The target is the bacterial transposon-encoded protein TnpW.

Target sequence: MPKTRYEVPEIDVKVSGGQKKFVRYKEGVELYSLGRHTFEVIAKEAGAVYRVKRCVLVNTQKVDEYLENFCDGNNPSI

Starting antibody Fv, numbered sequentially along its heavy (H:) and light (L:) chains: VH: QVQLQQSGPRLVRPSQTLSLTCAISGDSVSSTSALWSWIRQSPSRGLEWLGRTYYRSKWYNDYAVSVKSRITVNPDTSRNQFTLQLNSVTPEDTALYYCARIDDDSLEFAFDYWGQGTLVTVSS VL: QSALTQPASVSGSPGQSITISCTGTSSEGVDIDYATWYQQHPDKAPKVLLYYVDWRSSGVSSRFSGSKSGNTASLTISGLQAEDQADYHCSSVDSSDNDVFGGGTKLTVL

Modelled complex:
Amino acid sequence: MPKTRYEVPEIDVKVSGGQKKFVRYKEGVELYSLGRHTFEVIAKEAGAVYRVKRCVLVNTQKVDEYLENFCDGNNPSI
Amino acid sequence: QVQLQQSGPRLVRPSQTLSLTCAISGDSVSSTSALWSWIRQSPSRGLEWLGRTYYRSKWYNDYAVSVKSRITVNPDTSRNQFTLQLNSVTPEDTALYYCARIDDDSLEFAFDYWGQGTLVTVSS
Amino acid sequence: QSALTQPASVSGSPGQSITISCTGTSSEGVDIDYATWYQQHPDKAPKVLLYYVDWRSSGVSSRFSGSKSGNTASLTISGLQAEDQADYHCSSVDSSDNDVFGGGTKLTVL
Repeated sequence: MPKTRYEVPEIDVKVSGGQKKFVRYKEGVELYSLGRHTFEVIAKEAGAVYRVKRCVLVNTQKVDEYLENFCDGNNPSI
Repeated sequence: QVQLQQSGPRLVRPSQTLSLTCAISGDSVSSTSALWSWIRQSPSRGLEWLGRTYYRSKWYNDYAVSVKSRITVNPDTSRNQFTLQLNSVTPEDTALYYCARIDDDSLEFAFDYWGQGTLVTVSS
Repeated sequence: QSALTQPASVSGSPGQSITISCTGTSSEGVDIDYATWYQQHPDKAPKVLLYYVDWRSSGVSSRFSGSKSGNTASLTISGLQAEDQADYHCSSVDSSDNDVFGGGTKLTVL
């Protein structure tokens, strides 16, 4: 059974141990294993997009919180 | 779609101020996702970013170190345009000047629309 | 002096592949992960080809590809065609998030 991002211990250690709270879109696509367009939509819907001067950053905490909406544990009949 | 139309004099004497205007249609200079830049090009130096203006709850400017003491980039919301002022010009400021936009609400994060270019010659 | 270094020129024959390099210096704080490539034909403004090193702009041929190694980004053009003859510019951001351009590369198709 494939592990969710929530259940991967090195992800938890990286986030709590100083892993970036803000990532660029390309880093986020890699981190979340989502398609480019899908991650963009998710980041915007999560209210996680920050514009800092020339740069655009995505708050990973807000994305993580938003992704809980798609957890099958919240809808066990599927 | 978005268009950037440049205007301004093509000949400037040394020690004078170079002034250019970039008029915007199809977008707003106060767009909260846009960054408005001046970029120049010469055969010897290639493309050179000079500076920008942008609105993020207030107006901001960033300038290249090479021109920071001489440059001003200002928005004009009433005319939907932005300007370049470059003081104390020398013949080394002779270049093709472009205005250009980045829209950071798109994935591409690149200069997507450019003005037509204005060749400015600095000579006596 | 540019914070991004490109070769002044490269050449190739139709059907070949060519690669153009763009190297940042660590002392300038250039973030090569923001590497962006523009194509410029004579008397025209630059047009974006790639951004974030290797993501293609909409409508750009898959013959254009990007990569990086260390502080160097590379543009590769495969299946070279006559219309690829142009100037190629790389850009990125420095440690102050200001835009920086390389010196440009003239591609000649022989």

All structures and effects described here are computed predictions, and none has been tested in an experiment.

The first variant carries L:W55Y, and predicted binding worsens. In the starting design, L:Trp55 of CDR-L2 rests against the target's Lys26, Val29 and Arg36. Its broad indole ring plausibly suits a surface made of a valine and the hydrocarbon stems of two basic side chains. The tyrosine variant cannot be placed reliably on the target, so its contacts are unknown, and the starting design remains the current lead.

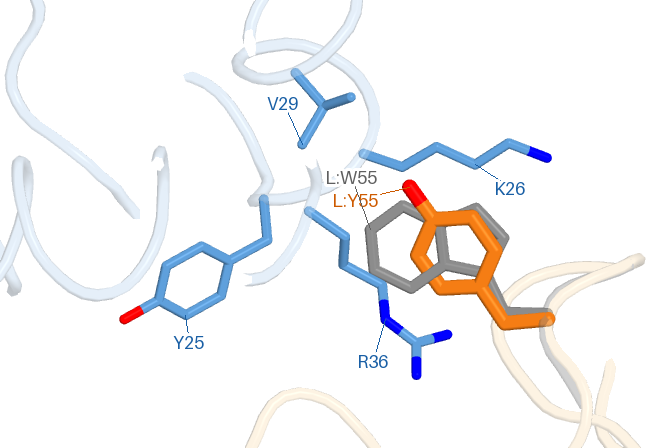
L:W55Y laid onto the earlier pose, with the old side chain gray, the new one orange, and target Tyr25, Lys26, Val29 and Arg36 blue. These views use one predicted model apiece and draw its polar contacts as dashes; some don't hold up in repeat predictions, and the text doesn't count them.

H:L107A leaves the predicted hold on the target about as it is in the current lead. H:Leu107 in CDR-H3 lies against target Tyr25, Arg36 and Glu40, whereas alanine only grazes Glu40. Elsewhere, L:Asp31 gains a contact with target Arg5. Either the leucine contributes less than its contacts suggest or the new contact compensates. The change is not kept.

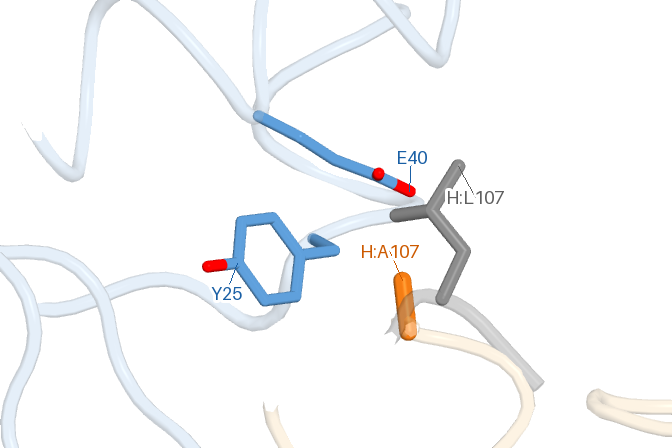
H:L107A near target Tyr25 and Glu40, with the old binder laid onto the new pose.

Modeled next is L:Y51D, which appears to leave binding largely unaffected. The framework residue L:Tyr51 hydrogen-bonds to target Arg36, while the shorter aspartate finds no steady partner. The pose shifts: H:Tyr54 meets target Arg54 and H:Arg56 engages target Lys53, but the H:Asp62 salt bridge to Lys53 disappears, along with some packing by H:Ile102 and H:Leu107. These gains and losses may cancel, and the current lead stands.

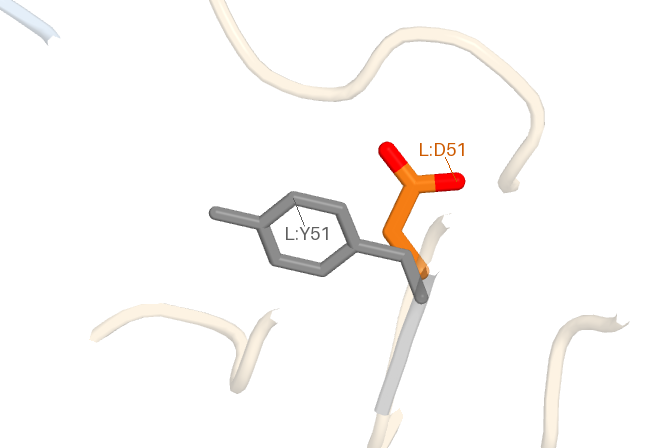
L:Y51D, with the old binder laid onto the new pose and no target residue close enough to draw.

With L:W55E, predicted binding worsens. A glutamate might seem a natural partner for target Lys26 and Arg36, but it gives up the ring that covers them and Val29. No trustworthy pose emerges, so it is only an inference that opposite charge cannot replace the tryptophan's packing. The tryptophan stays.

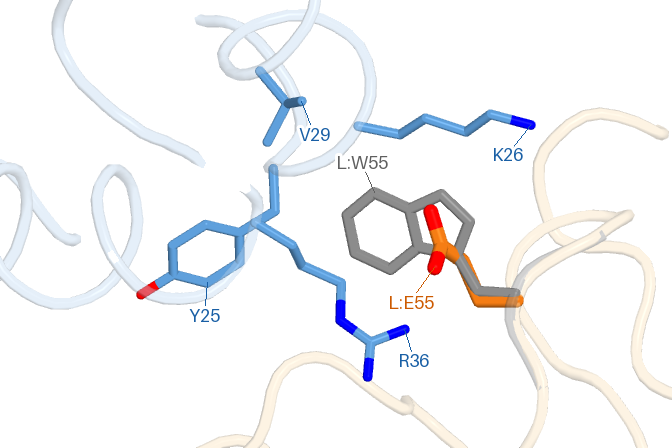
L:W55E laid onto the earlier pose, beside target Tyr25, Lys26, Val29 and Arg36.

L:V53D makes the predicted hold tighter than that of the current lead. Both valine and aspartate at this CDR-L2 position only brush target Lys26, so the visible differences lie elsewhere. L:Tyr34 now packs against Lys26, L:Tyr52 meets target Tyr25, and L:Arg56 forms a backbone hydrogen bond with target Arg36. In exchange, H:Tyr54, H:Asp104 and L:Asp31 lose interactions with target Lys53, Val56 and Arg24, respectively. A negative charge may help the loop settle beside this basic patch even without a salt bridge of its own. This variant becomes the current lead.

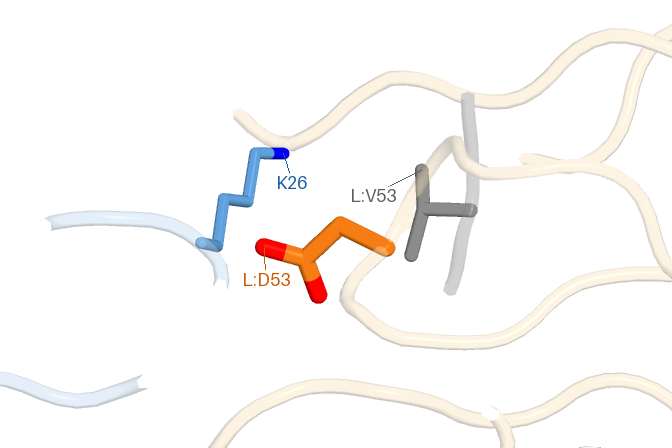
L:V53D beside target Lys26.

The change here is L:D99E, and predicted binding holds about level. In CDR-L3, aspartate and glutamate both lie against target Arg54 and form a salt bridge with it, which suggests that the site tolerates an acid of either length. The backbone hydrogen bond between L:Arg56 and target Arg36 is lost at no evident cost. The change is not carried forward.

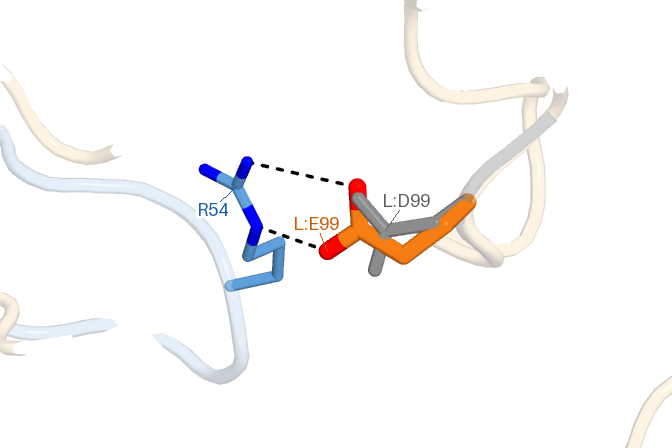
L:D99E beside target Arg54.

L:Y52G leaves the modeled grip far looser than the current lead's. L:Tyr52 in CDR-L2 packs against target Tyr25 and Lys26 and makes a backbone hydrogen bond with the latter. Glycine keeps that bond but has no side chain to pack. The binder also shifts, gaining some heavy-chain contacts while losing the H:Asp62 salt bridge to target Lys53, as well as the H:Ile102 packing and H:Phe109 hydrogen bond at target Arg54. The ring probably helps orient the whole Fv, and it is retained.

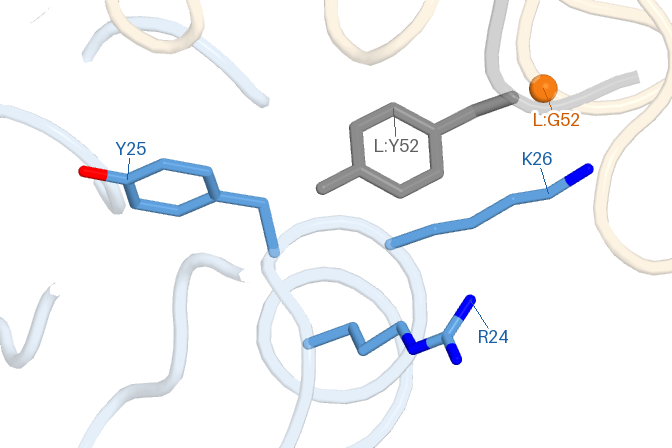
L:Y52G with target Arg24, Tyr25 and Lys26.

When H:L35A is modeled, it appears to impair binding severely. H:Leu35 in CDR-H1 makes only glancing contact with target Lys53 and Arg54, and alanine still skims Arg54. The larger differences are in CDR-H3, where H:Asp104 leaves target Arg51 for a salt bridge with Arg54, and H:Phe109 loses its backbone hydrogen bond with Arg54. The leucine may support that neighboring loop, which would let it matter with little direct contact. The current lead is unchanged.

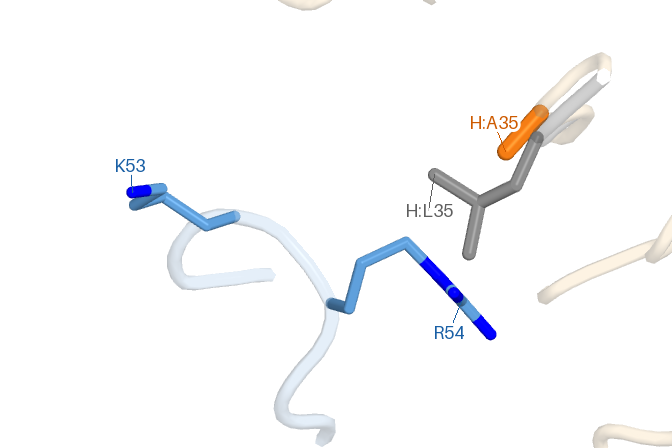
H:L35A with target Lys53 and Arg54.

For L:W55F, predicted binding worsens sharply. Phenylalanine touches the same target residues as tryptophan, namely Lys26, Val29 and Arg36, and H:Asp104 even regains target Val56, so the contacts do not explain the loss. Since tyrosine and glutamate also fall short, the size or shape of the indole may be what counts. L:Trp55 is kept.

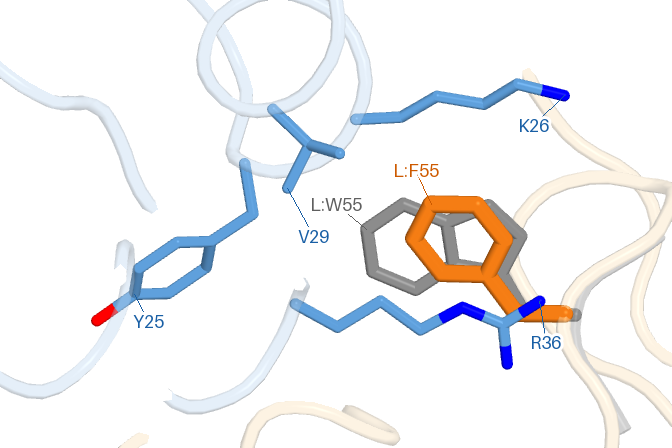
L:W55F with target Tyr25, Lys26, Val29 and Arg36.

H:F109S tightens the computed hold relative to the current lead. H:Phe109 in CDR-H3 lies across target Arg54, Cys55 and Val56, and serine gives up this packing while preserving the backbone hydrogen bond with Arg54. Elsewhere, H:Ser33 gains contact with target Arg51, H:Tyr54 with target Lys53, and H:Asp104 with Val56, although that aspartate loses its salt bridge to Arg51. A smaller side chain may let the surrounding loops fit more closely. The change joins L:V53D in the current lead.

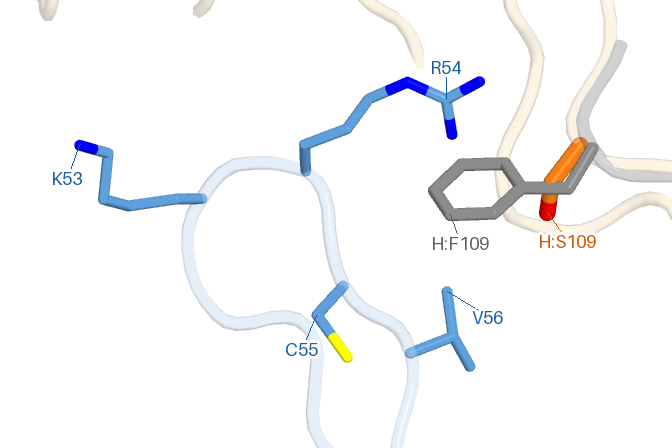
H:F109S with target Lys53, Arg54, Cys55 and Val56.

In the model, H:T32L appears to make little difference to binding. Threonine and leucine at this CDR-H1 position both scarcely reach target Arg51, and no other contact changes. The extra hydrophobic bulk seems to have little to rest against, and the change is set aside.

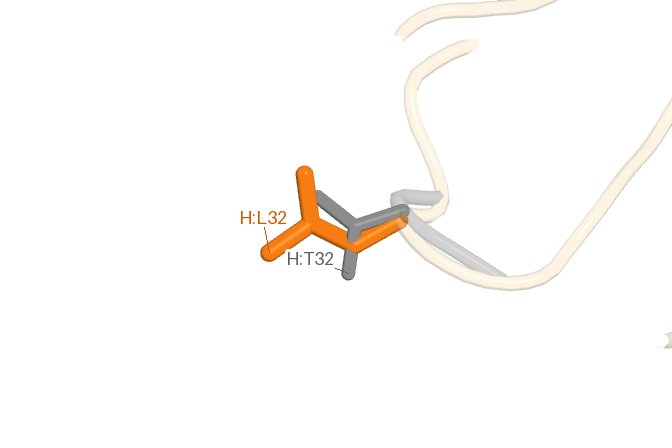
H:T32L, with the old binder laid onto the new pose and no target residue close enough to draw.

The next variant carries H:R52Y, and predicted binding stays about the same. H:Arg52 in CDR-H2 lies against target Arg54, bringing two positive charges together. Tyrosine keeps the packing without the like charge, but H:Tyr54 loses contact with target Lys53. That loss may offset the benefit, or nearby acids may already soften the repulsion. The arginine stays.

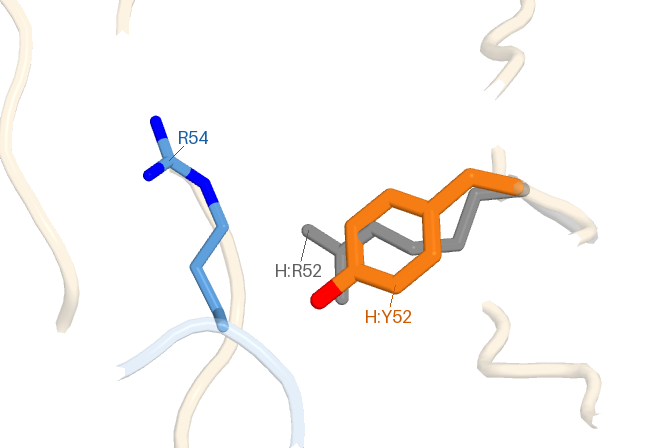
H:R52Y beside target Arg54.

H:I102T leaves the predicted hold much looser than in the current lead. H:Ile102 in CDR-H3 presses against target Arg54, while the smaller, more polar threonine makes no lasting target contact. A new contact between H:Arg56 and target Arg51 evidently does not compensate. Arg54 seems to need a nonpolar surface beside it as well as a countercharge, and the isoleucine is retained.

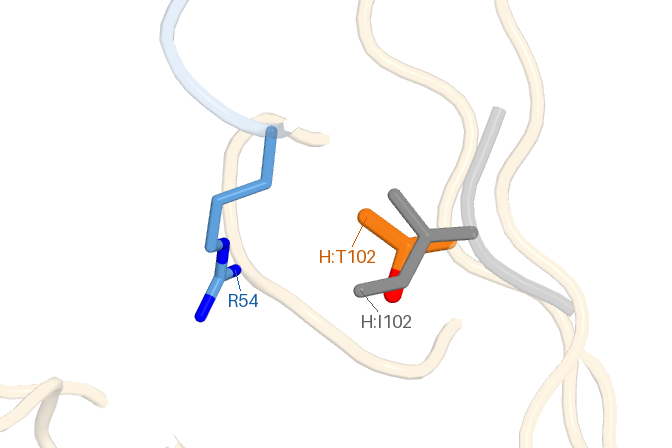
H:I102T beside target Arg54.

The change modeled here is L:Y52D, and it appears to weaken binding greatly. It removes the ring that rests on target Tyr25 and Lys26, and the variant has no dependable pose from which to read new contacts. Together with the glycine result, this suggests that the position needs packing bulk, even with a lysine nearby to attract an acid. The current lead stands.

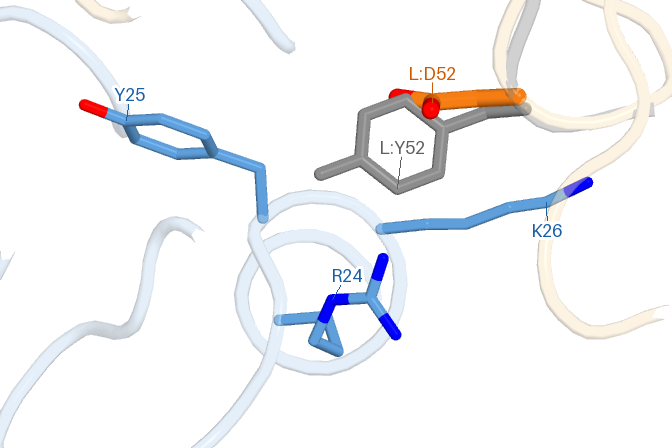
L:Y52D laid onto the earlier pose, beside target Arg24, Tyr25 and Lys26.

With H:D105Q, predicted binding worsens. H:Asp105 in CDR-H3 forms salt bridges with target Lys44 and Arg51. Neutral glutamine keeps the backbone hydrogen bond with Lys44 but loses both bridges. New salt bridges from L:Asp33 and L:Asp97 to target Arg5 do not appear to make up the difference, so the charge at this position probably matters. The change is dropped.

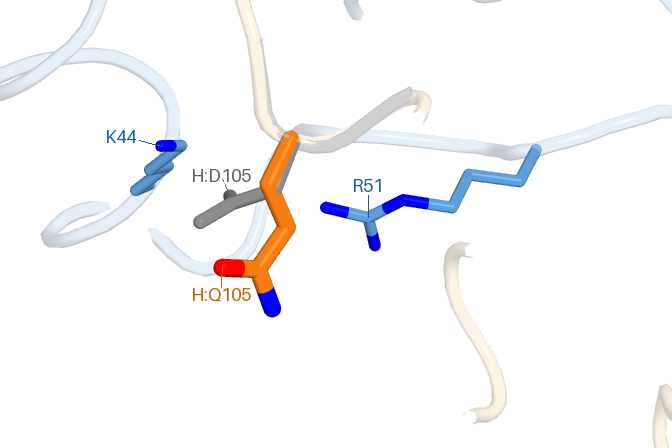
H:D105Q near target Lys44 and Arg51, with the old binder laid onto the new pose.

The best design overall is L:V53D/H:F109S. It is predicted to bind far better than the starting design, though confidence in its modeled interface is only moderate.

Final sequence: VH: QVQLQQSGPRLVRPSQTLSLTCAISGDSVSSTSALWSWIRQSPSRGLEWLGRTYYRSKWYNDYAVSVKSRITVNPDTSRNQFTLQLNSVTPEDTALYYCARIDDDSLESAFDYWGQGTLVTVSS VL: QSALTQPASVSGSPGQSITISCTGTSSEGVDIDYATWYQQHPDKAPKVLLYYDDWRSSGVSSRFSGSKSGNTASLTISGLQAEDQADYHCSSVDSSDNDVFGGGTKLTVL

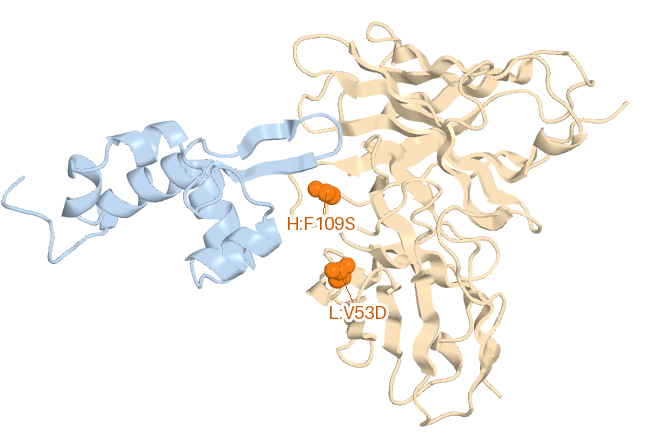
The whole final complex, with the target pale blue, the binder pale orange, and the side chains changed by L:V53D/H:F109S as orange spheres.

The predictions favor a binder that meets this basic surface with both acids and well-fitted packing. Around target Tyr25, Lys26, Val29 and Arg36, they favor the ring of L:Tyr52 and, specifically, the indole of L:Trp55, with L:Asp54 pairing with Lys26 and L:Asp53 nearby. Target Lys44 and Arg51 are well served by the negative charge of H:Asp105. At target Arg54, the favored combination is nonpolar H:Ile102, either L:Asp99 or a glutamate in its place, and small H:Ser109 with its backbone hydrogen bond. H:Leu35 is worth keeping despite its slight contact, possibly as a support for CDR-H3.

The changes to avoid are trading L:Tyr52 or L:Trp55 for acids or smaller side chains, shrinking H:Leu35 or H:Ile102, and neutralizing H:Asp105. H:Thr32, H:Arg52, H:Leu107 and L:Tyr51 each tolerate the one replacement tried, without predicted gain. In these models, added negative charge helps at one lightly touching position beside target Lys26, but it does not substitute for the rings that pack against that lysine.